# Exploring a minibinder against a two-component system response regulator

The surface this binder covers combines exposed loops with adjoining helical structure, offering aromatic rings, aliphatic side chains and backbone groups that can form hydrogen bonds. It belongs to a two-component system response regulator from an Elusimicrobiota bacterium.

Target sequence: MPVEVLIVEDDPEQARLIQGALGAIGWRCHVAATAADARDQAVGLHPPLVITDIQLPDGNGFDLCRELKGNPALQGIRVIMVTGTYQKDEDRLRAQALGADAYLLKPFHIAELIQIARRLVGA

Starting minibinder, 67 residues: SREALRAFGRAIIQFHPGQFEEAFRHFVRQIRAGGDPEAVERRYRRDLERHSQIYLDNLEFLRRLAQ

Modelled complex:
Amino acid sequence: MPVEVLIVEDDPEQARLIQGALGAIGWRCHVAATAADARDQAVGLHPPLVITDIQLPDGNGFDLCRELKGNPALQGIRVIMVTGTYQKDEDRLRAQALGADAYLLKPFHIAELIQIARRLVGA
Amino acid sequence: SREALRAFGRAIIQFHPGQFEEAFRHFVRQIRAGGDPEAVERRYRRDLERHSQIYLDNLEFLRRLAQ
Repeated sequence: MPVEVLIVEDDPEQARLIQGALGAIGWRCHVAATAADARDQAVGLHPPLVITDIQLPDGNGFDLCRELKGNPALQGIRVIMVTGTYQKDEDRLRAQALGADAYLLKPFHIAELIQIARRLVGA
Repeated sequence: SREALRAFGRAIIQFHPGQFEEAFRHFVRQIRAGGDPEAVERRYRRDLERHSQIYLDNLEFLRRLAQ
């Protein structure tokens, strides 16, 4: 059974980048362009992994992470947060406080994303 | 393989000119905030070198994956 991943990213080029990287290792990716769509898909799919941008058109990835981690129906969900390079260091601490399992700055090494994702889902 | 080549093309998009524009805007903000121009320039060069190295590392990774 392939690992299923929910990618939350409103930029289709960035979504395709992550989708291509994880697809190359045999994982199945689903894309949500908004936080609202991400919440709906997470409930429907129960994906072991969510990769979300912090900046979303209808909210932010911090709020999404808090909602996913606080939902008992989504127990065990792992969250990687991704953002632009010049965010304040406090954003990393905030992500950890909200239960994010990893935090990456763009640009990132594709190999590092894959390594983190494998570790988080045990694959 | 075809999937690895598609991943390669998508990785190149990550280093789109907009990434370099973000770095430039950041360093202009530092100068406007009263930063020492020589120190700001050194930081800007270091960041561009780091970002460029990530791009090259990703190209090498994707090249190996395509084999």

All structures and outcomes here are computed predictions, untested by experiment.

Initially, the binder's first helix meets the target's Tyr86, while its second runs from that residue past the target's Pro107–His109 loop to a helical patch around Ile110. Each step makes one or two replacements in the best binder so far, the current lead.

## Step 1: Ala7Glu and His51Phe

With Ala7Glu and His51Phe, predicted binding improves over the starting design. Position 7, on the first helix, has no lasting target contact either way. On the second, Phe51 keeps histidine's contacts with target Thr85 and Pro107 but not Tyr86. The binder shifts, bringing its Phe8 against target Ala21 and Ile110, and its Ala11 against target Arg16. Neither replacement can be credited alone, and both carry forward.

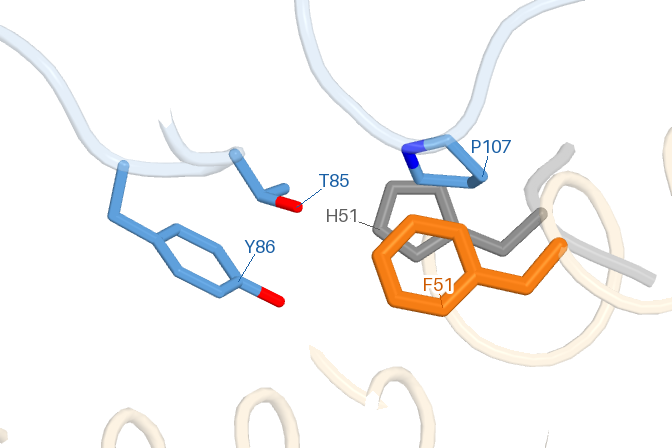
His51Phe beside target Thr85, Tyr86 and Pro107, with the old side chain gray, the new one orange and target residues blue. In every panel, a dashed line is a polar contact in that particular model; the text counts only contacts that most of the models share.

## Step 2: Phe15Met and Glu22Asp

Once Phe15Met and Glu22Asp are made, the binder is expected to grip about as tightly as the current lead. Methionine retains target Gln14 and Leu17 but loses Lys106, while Asp22 still meets target Tyr86. Neither first-helix replacement is kept.

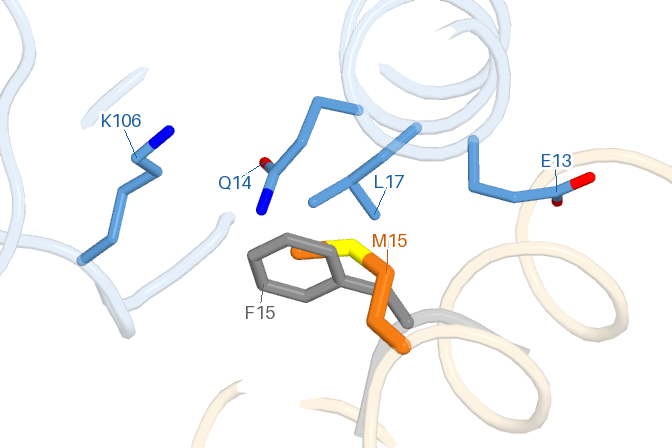
Phe15Met with target Glu13, Gln14, Leu17 and Lys106.

## Step 3: His26Ile

His26Ile seems to diminish predicted affinity. Both side chains rest against target Tyr86 from the first helix, so the contacts leave the loss unexplained. A flat ring may suit tyrosine better than a branched chain does. His26 stays.

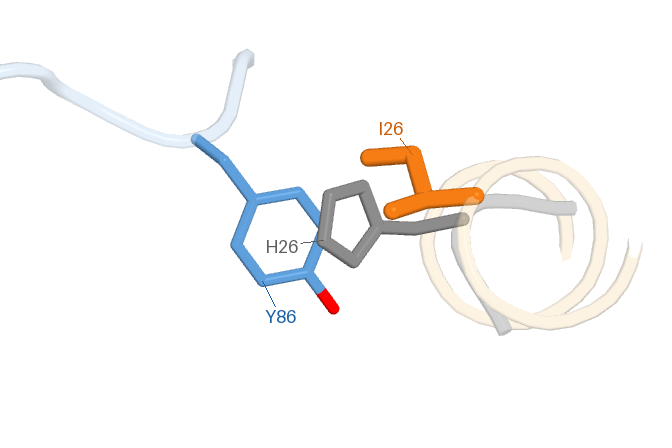
His26Ile beside target Tyr86.

## Step 4: Ile54Phe

Relative to the current lead, Ile54Phe makes the modelled interaction much weaker. Isoleucine, on the second helix, fits against target Pro107, Phe108 and His109. With phenylalanine, the binder cannot be placed reliably, perhaps because the ring crowds this loop. Ile54 stays.

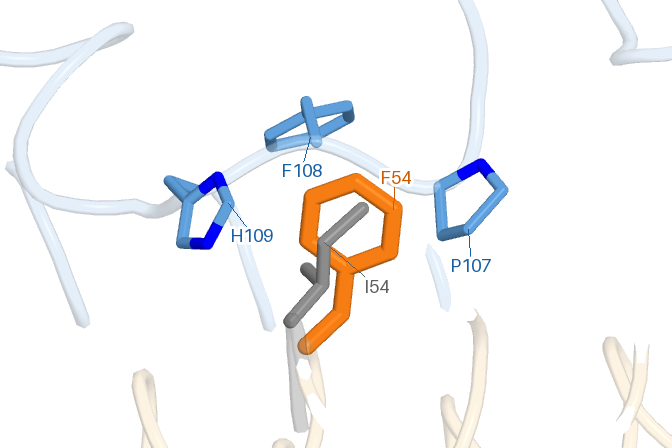
Ile54Phe with target Pro107, Phe108 and His109.

## Step 5: Asp47Ile

If Asp47Ile is introduced, the prediction is greatly impaired binding. This second-helix position still touches target Tyr86 but loses its hydrogen bond to it, a plausible cause. Contacts from binder Ala11 and Gln19 also disappear. Asp47 remains.

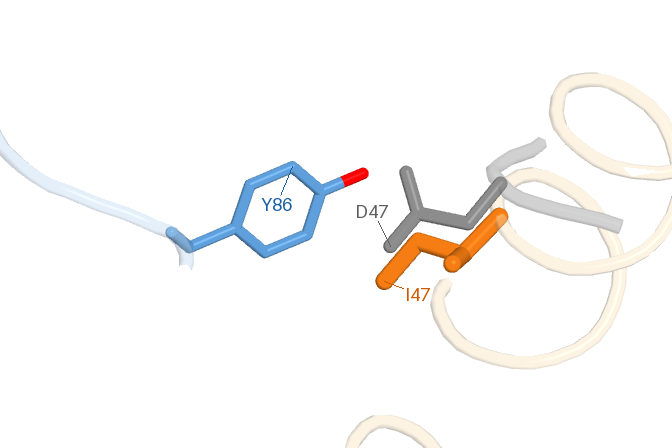
Asp47Ile beside target Tyr86.

## Step 6: Phe8Val

The modelled complex suggests that Phe8Val leaves binding essentially unchanged. Valine gives up target Leu17 and Ile110 but still covers Gly20 and Ala21, so the ring's longer reach appears dispensable. The current lead stands.

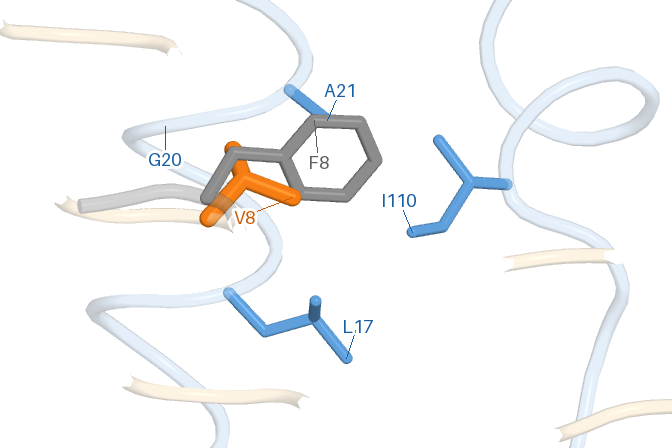
Phe8Val with target Leu17, Gly20, Ala21 and Ile110.

## Step 7: Arg46Glu

With Arg46Glu, predicted binding improves over the current lead. Neither residue at this second-helix position steadily touches the target, yet binder Phe51 gains target Tyr86 and binder Leu65 gains target Ala24. The charge reversal may act indirectly, through electrostatics or helix positioning. Glu46 carries forward.

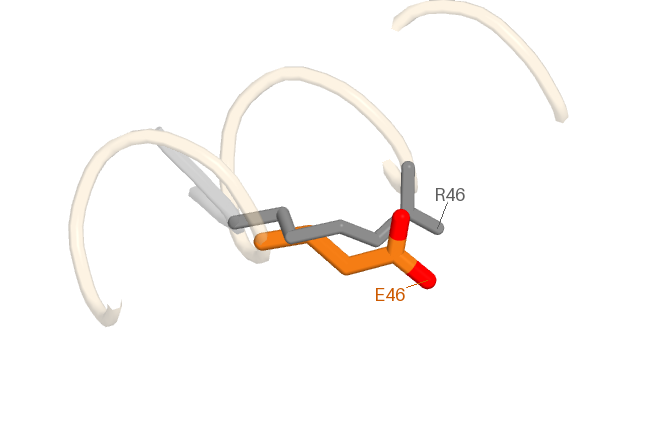
Arg46Glu, with no target residue near enough to draw.

## Step 8: Phe8Leu and Phe24Tyr

Once Phe8Leu and Phe24Tyr are made, the binder is expected to grip more tightly. Leucine keeps target Gly20 and Ala21 while releasing Ile110. Position 24, also on the first helix, has no persistent target contact before or after. The contacts do not explain the gain or show which replacement supplies it. Both are kept.

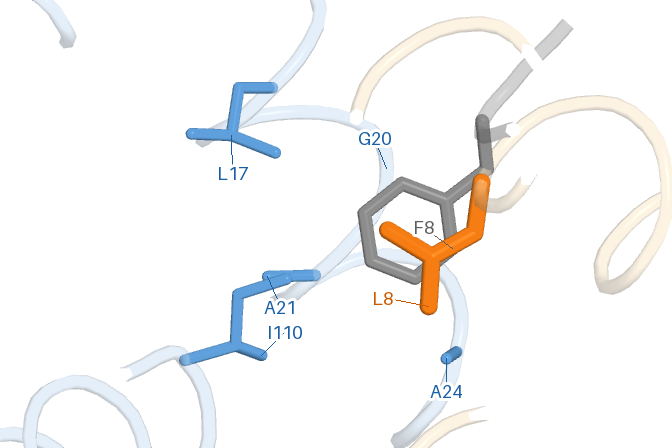
Phe8Leu with target Leu17, Gly20, Ala21, Ala24 and Ile110.

## Step 9: Phe51Trp

Phe51Trp seems to diminish computed affinity sharply. Tryptophan meets the same target residues, Thr85, Tyr86 and Pro107, but binder Gln14, Gln19 and Ala23 lose contacts. The larger ring may push the first helix away. Phe51 stays.

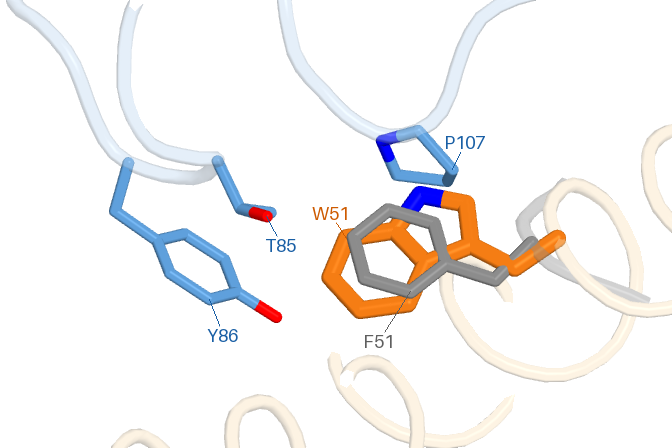
Phe51Trp against target Thr85, Tyr86 and Pro107.

## Step 10: Gln14Met and Phe51His

Relative to the current lead, Gln14Met and Phe51His make the predicted interaction weaker. Methionine preserves the contact with target Glu13, whereas histidine loses target Thr85 and Tyr86, keeping Pro107. That points toward position 51 without isolating it. Both are dropped.

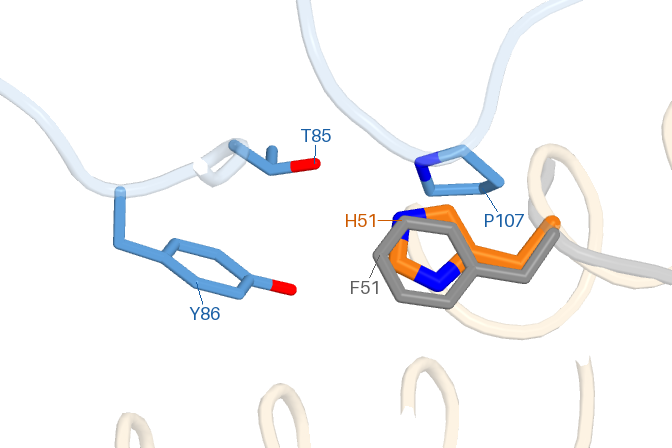
Phe51His with target Thr85, Tyr86 and Pro107.

## Step 11: Glu22Asp

If Glu22Asp is introduced alone, the prediction is no appreciable change in binding. Glutamate only grazes target Tyr86 and aspartate settles against it, so fuller contact need not bring a benefit. Glu22 remains.

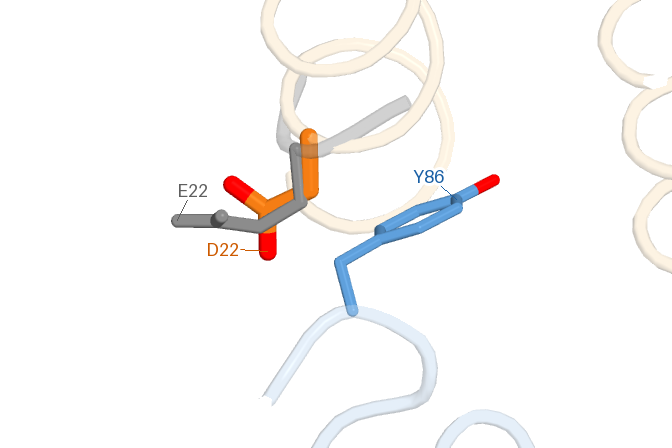
Glu22Asp beside target Tyr86.

## Step 12: Ile54Phe and Asp57Asn

Modelling suggests that Ile54Phe with Asp57Asn greatly loosens binding. In the current lead, Ile54 lies along the target loop and Asp57 hydrogen-bonds to target His109. The variant finds no dependable placement and is discarded. Ile54Phe alone has the same effect in step 4, so this says little about asparagine.

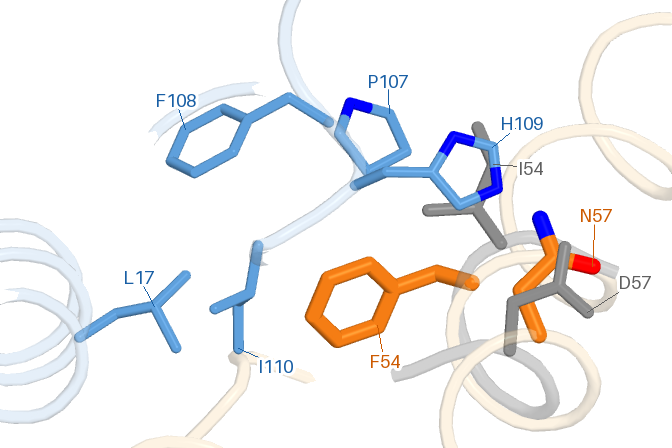
Ile54Phe and Asp57Asn, overlaid on the earlier design's pose, with target Leu17, Pro107, Phe108, His109 and Ile110.

## Step 13: Leu8Asn and Glu22Asp

With Leu8Asn and Glu22Asp, predicted binding deteriorates severely. Asparagine loses target Ala21 and merely brushes Gly20, and neighbouring first-helix contacts fall away. Position 22 skims target Tyr86 either way. Since Glu22Asp alone is neutral, the likely cause is a polar amide on a surface that suits phenylalanine, valine or leucine. Neither is kept.

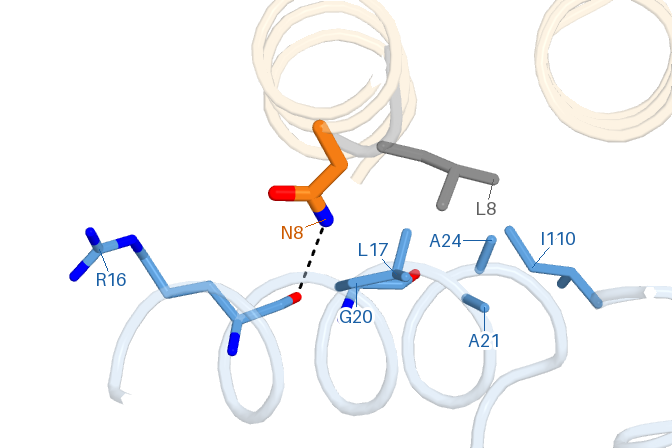
Leu8Asn with target Arg16, Leu17, Gly20, Ala21, Ala24 and Ile110.

## Step 14: Phe15Tyr

Once Phe15Tyr is made, the expected grip roughly matches the current lead's. Tyrosine keeps target Gln14, Leu17 and Pro107 but, like methionine, loses Lys106, suggesting that this contact is optional. Phe15 stays.

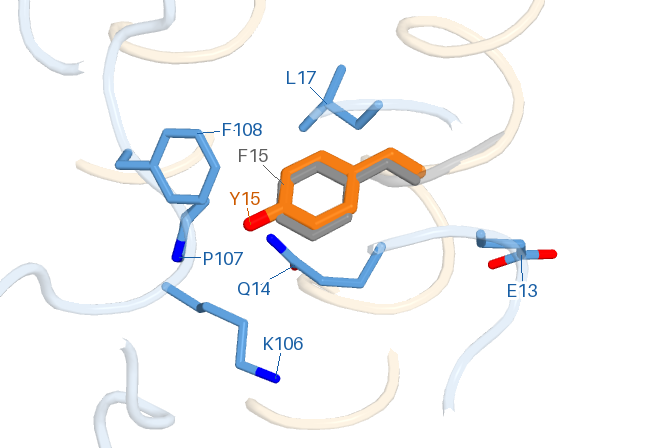
Phe15Tyr with target Glu13, Gln14, Leu17, Lys106, Pro107 and Phe108.

## Step 15: Ala11Met and Phe61Leu

Ala11Met with Phe61Leu seems to reduce predicted affinity greatly. Methionine keeps target Leu17 but loses Arg16. Leucine, late in the second helix, keeps target Ile110 and Ala111 but misses Ile114. Added bulk at one site or lost reach at the other could be responsible. Both are dropped.

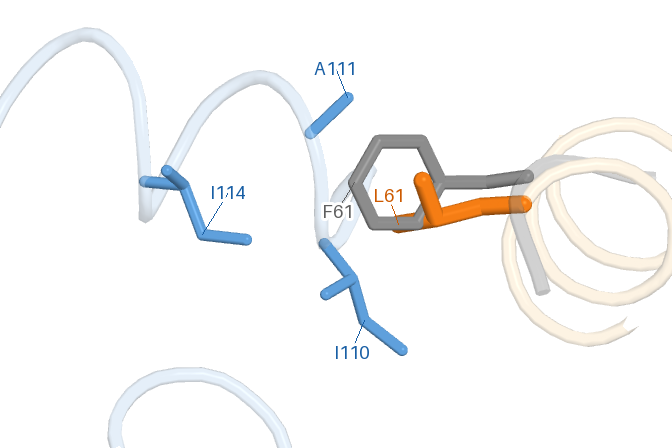
Phe61Leu with target Ile110, Ala111 and Ile114.

## Step 16: Asp57Gln and Phe61Tyr

Relative to the current lead, Asp57Gln and Phe61Tyr make the computed interaction much weaker. Both positions retain their contacts, including the hydrogen bond to target His109, but binder Phe15, Phe51 and Ile54 lose some packing. The lost charge or a hydroxyl near hydrophobic residues might contribute. Neither is kept.

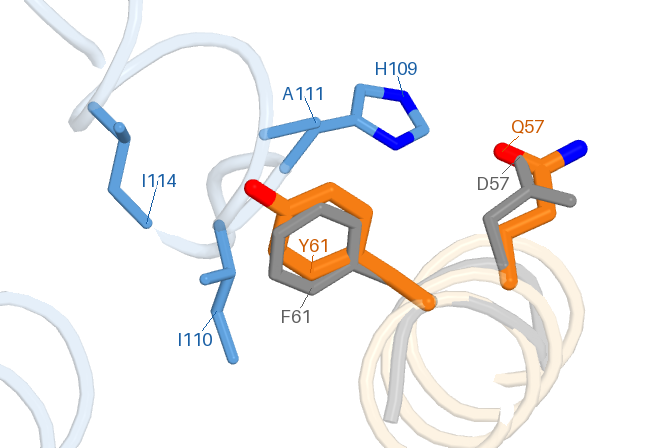
Phe61Tyr and Asp57Gln with target His109, Ile110, Ala111 and Ile114.

## Step 17: Ala23Ser and Asn58Leu

If Ala23Ser and Asn58Leu are introduced, the prediction is severely impaired binding. Ala23 ordinarily touches target Tyr86, and Asn58 hydrogen-bonds to the target backbone at Phe108 and Ile110. The variant's placement is uncertain. Leucine's side chain cannot make those bonds, though serine may share the blame. Both are discarded.

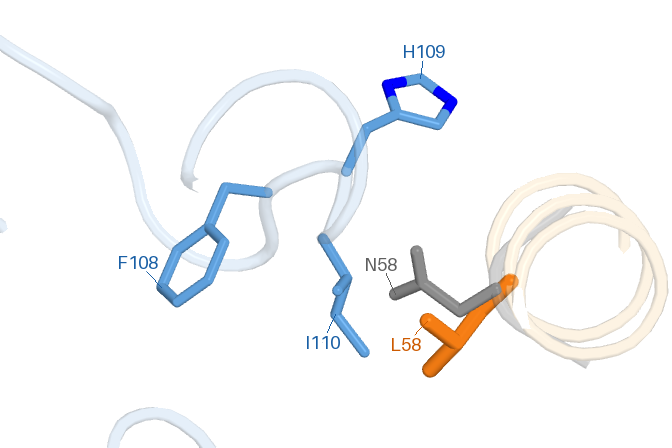
Asn58Leu, overlaid on the earlier design's pose, with target Phe108, His109 and Ile110.

## Step 18: Leu8Phe and Phe51His

The modelled complex suggests that Leu8Phe with Phe51His greatly loosens binding. Phe8 adds target Leu17 and Ile110, but His51 loses target Tyr86, and packing by binder Ile12 and Phe15 changes. Either reversion may contribute, and the current lead stands.

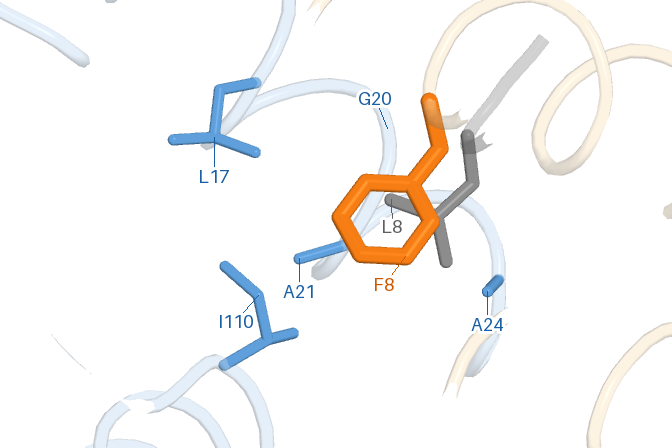
Leu8Phe with target Leu17, Gly20, Ala21, Ala24 and Ile110.

## Step 19: Asp47Glu and Phe51Leu

With Asp47Glu and Phe51Leu, predicted binding deteriorates. The longer glutamate loses the hydrogen bond to target Tyr86 and scarcely meets it, while leucine keeps target Pro107 but loses Thr85 and Tyr86. Either loss could matter, and neither replacement is kept.

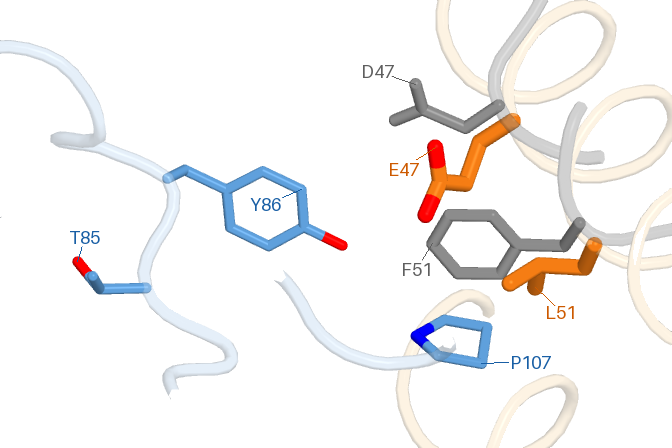
Phe51Leu and Asp47Glu with target Thr85, Tyr86 and Pro107.

## The resulting design

The best design comes from step 8 and carries Ala7Glu, Phe8Leu, Phe24Tyr, Arg46Glu and His51Phe. It is predicted to bind far better than the start, with a confidently modelled interface.

Final sequence: SREALRELGRAIIQFHPGQFEEAYRHFVRQIRAGGDPEAVERRYREDLERFSQIYLDNLEFLRRLAQ

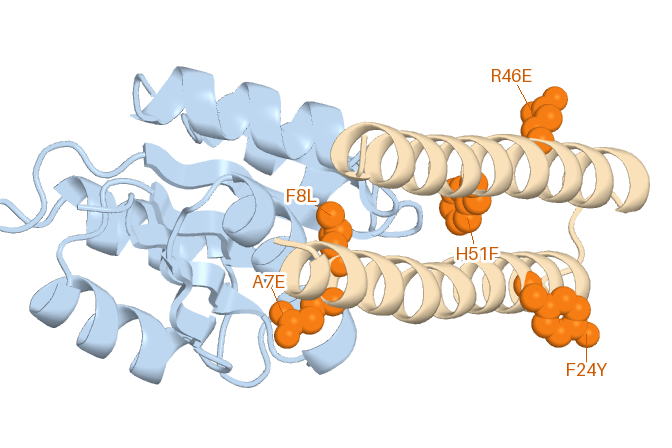
The final complex, with the target pale blue, the binder pale orange and side chains that differ from the start as orange spheres.

## What this target wants from a binder

On the binder's second helix, the predictions favor short polar side chains for hydrogen bonding: Asp47 to target Tyr86, Asp57 to target His109, and Asn58 to the target backbone. They also favor closely sized hydrophobic residues: Phe51 across target Thr85, Tyr86 and Pro107, Ile54 on the target's Pro107–His109 loop, and Phe61 over target Ile110, Ala111 and Ile114. Support for positions 57, 58 and 61 comes only from paired replacements.

On the first helix, they favor a nonpolar residue such as Leu8 over target Gly20 and Ala21, and His26 beside target Tyr86, while positions 15 and 22 tolerate related side chains. Away from direct contact, glutamate is preferred to arginine at binder position 46.

The predictions argue against extra bulk at binder positions 51 and 54, a polar amide at 8, and trading hydrogen-bonding side chains at the interface for purely hydrophobic ones.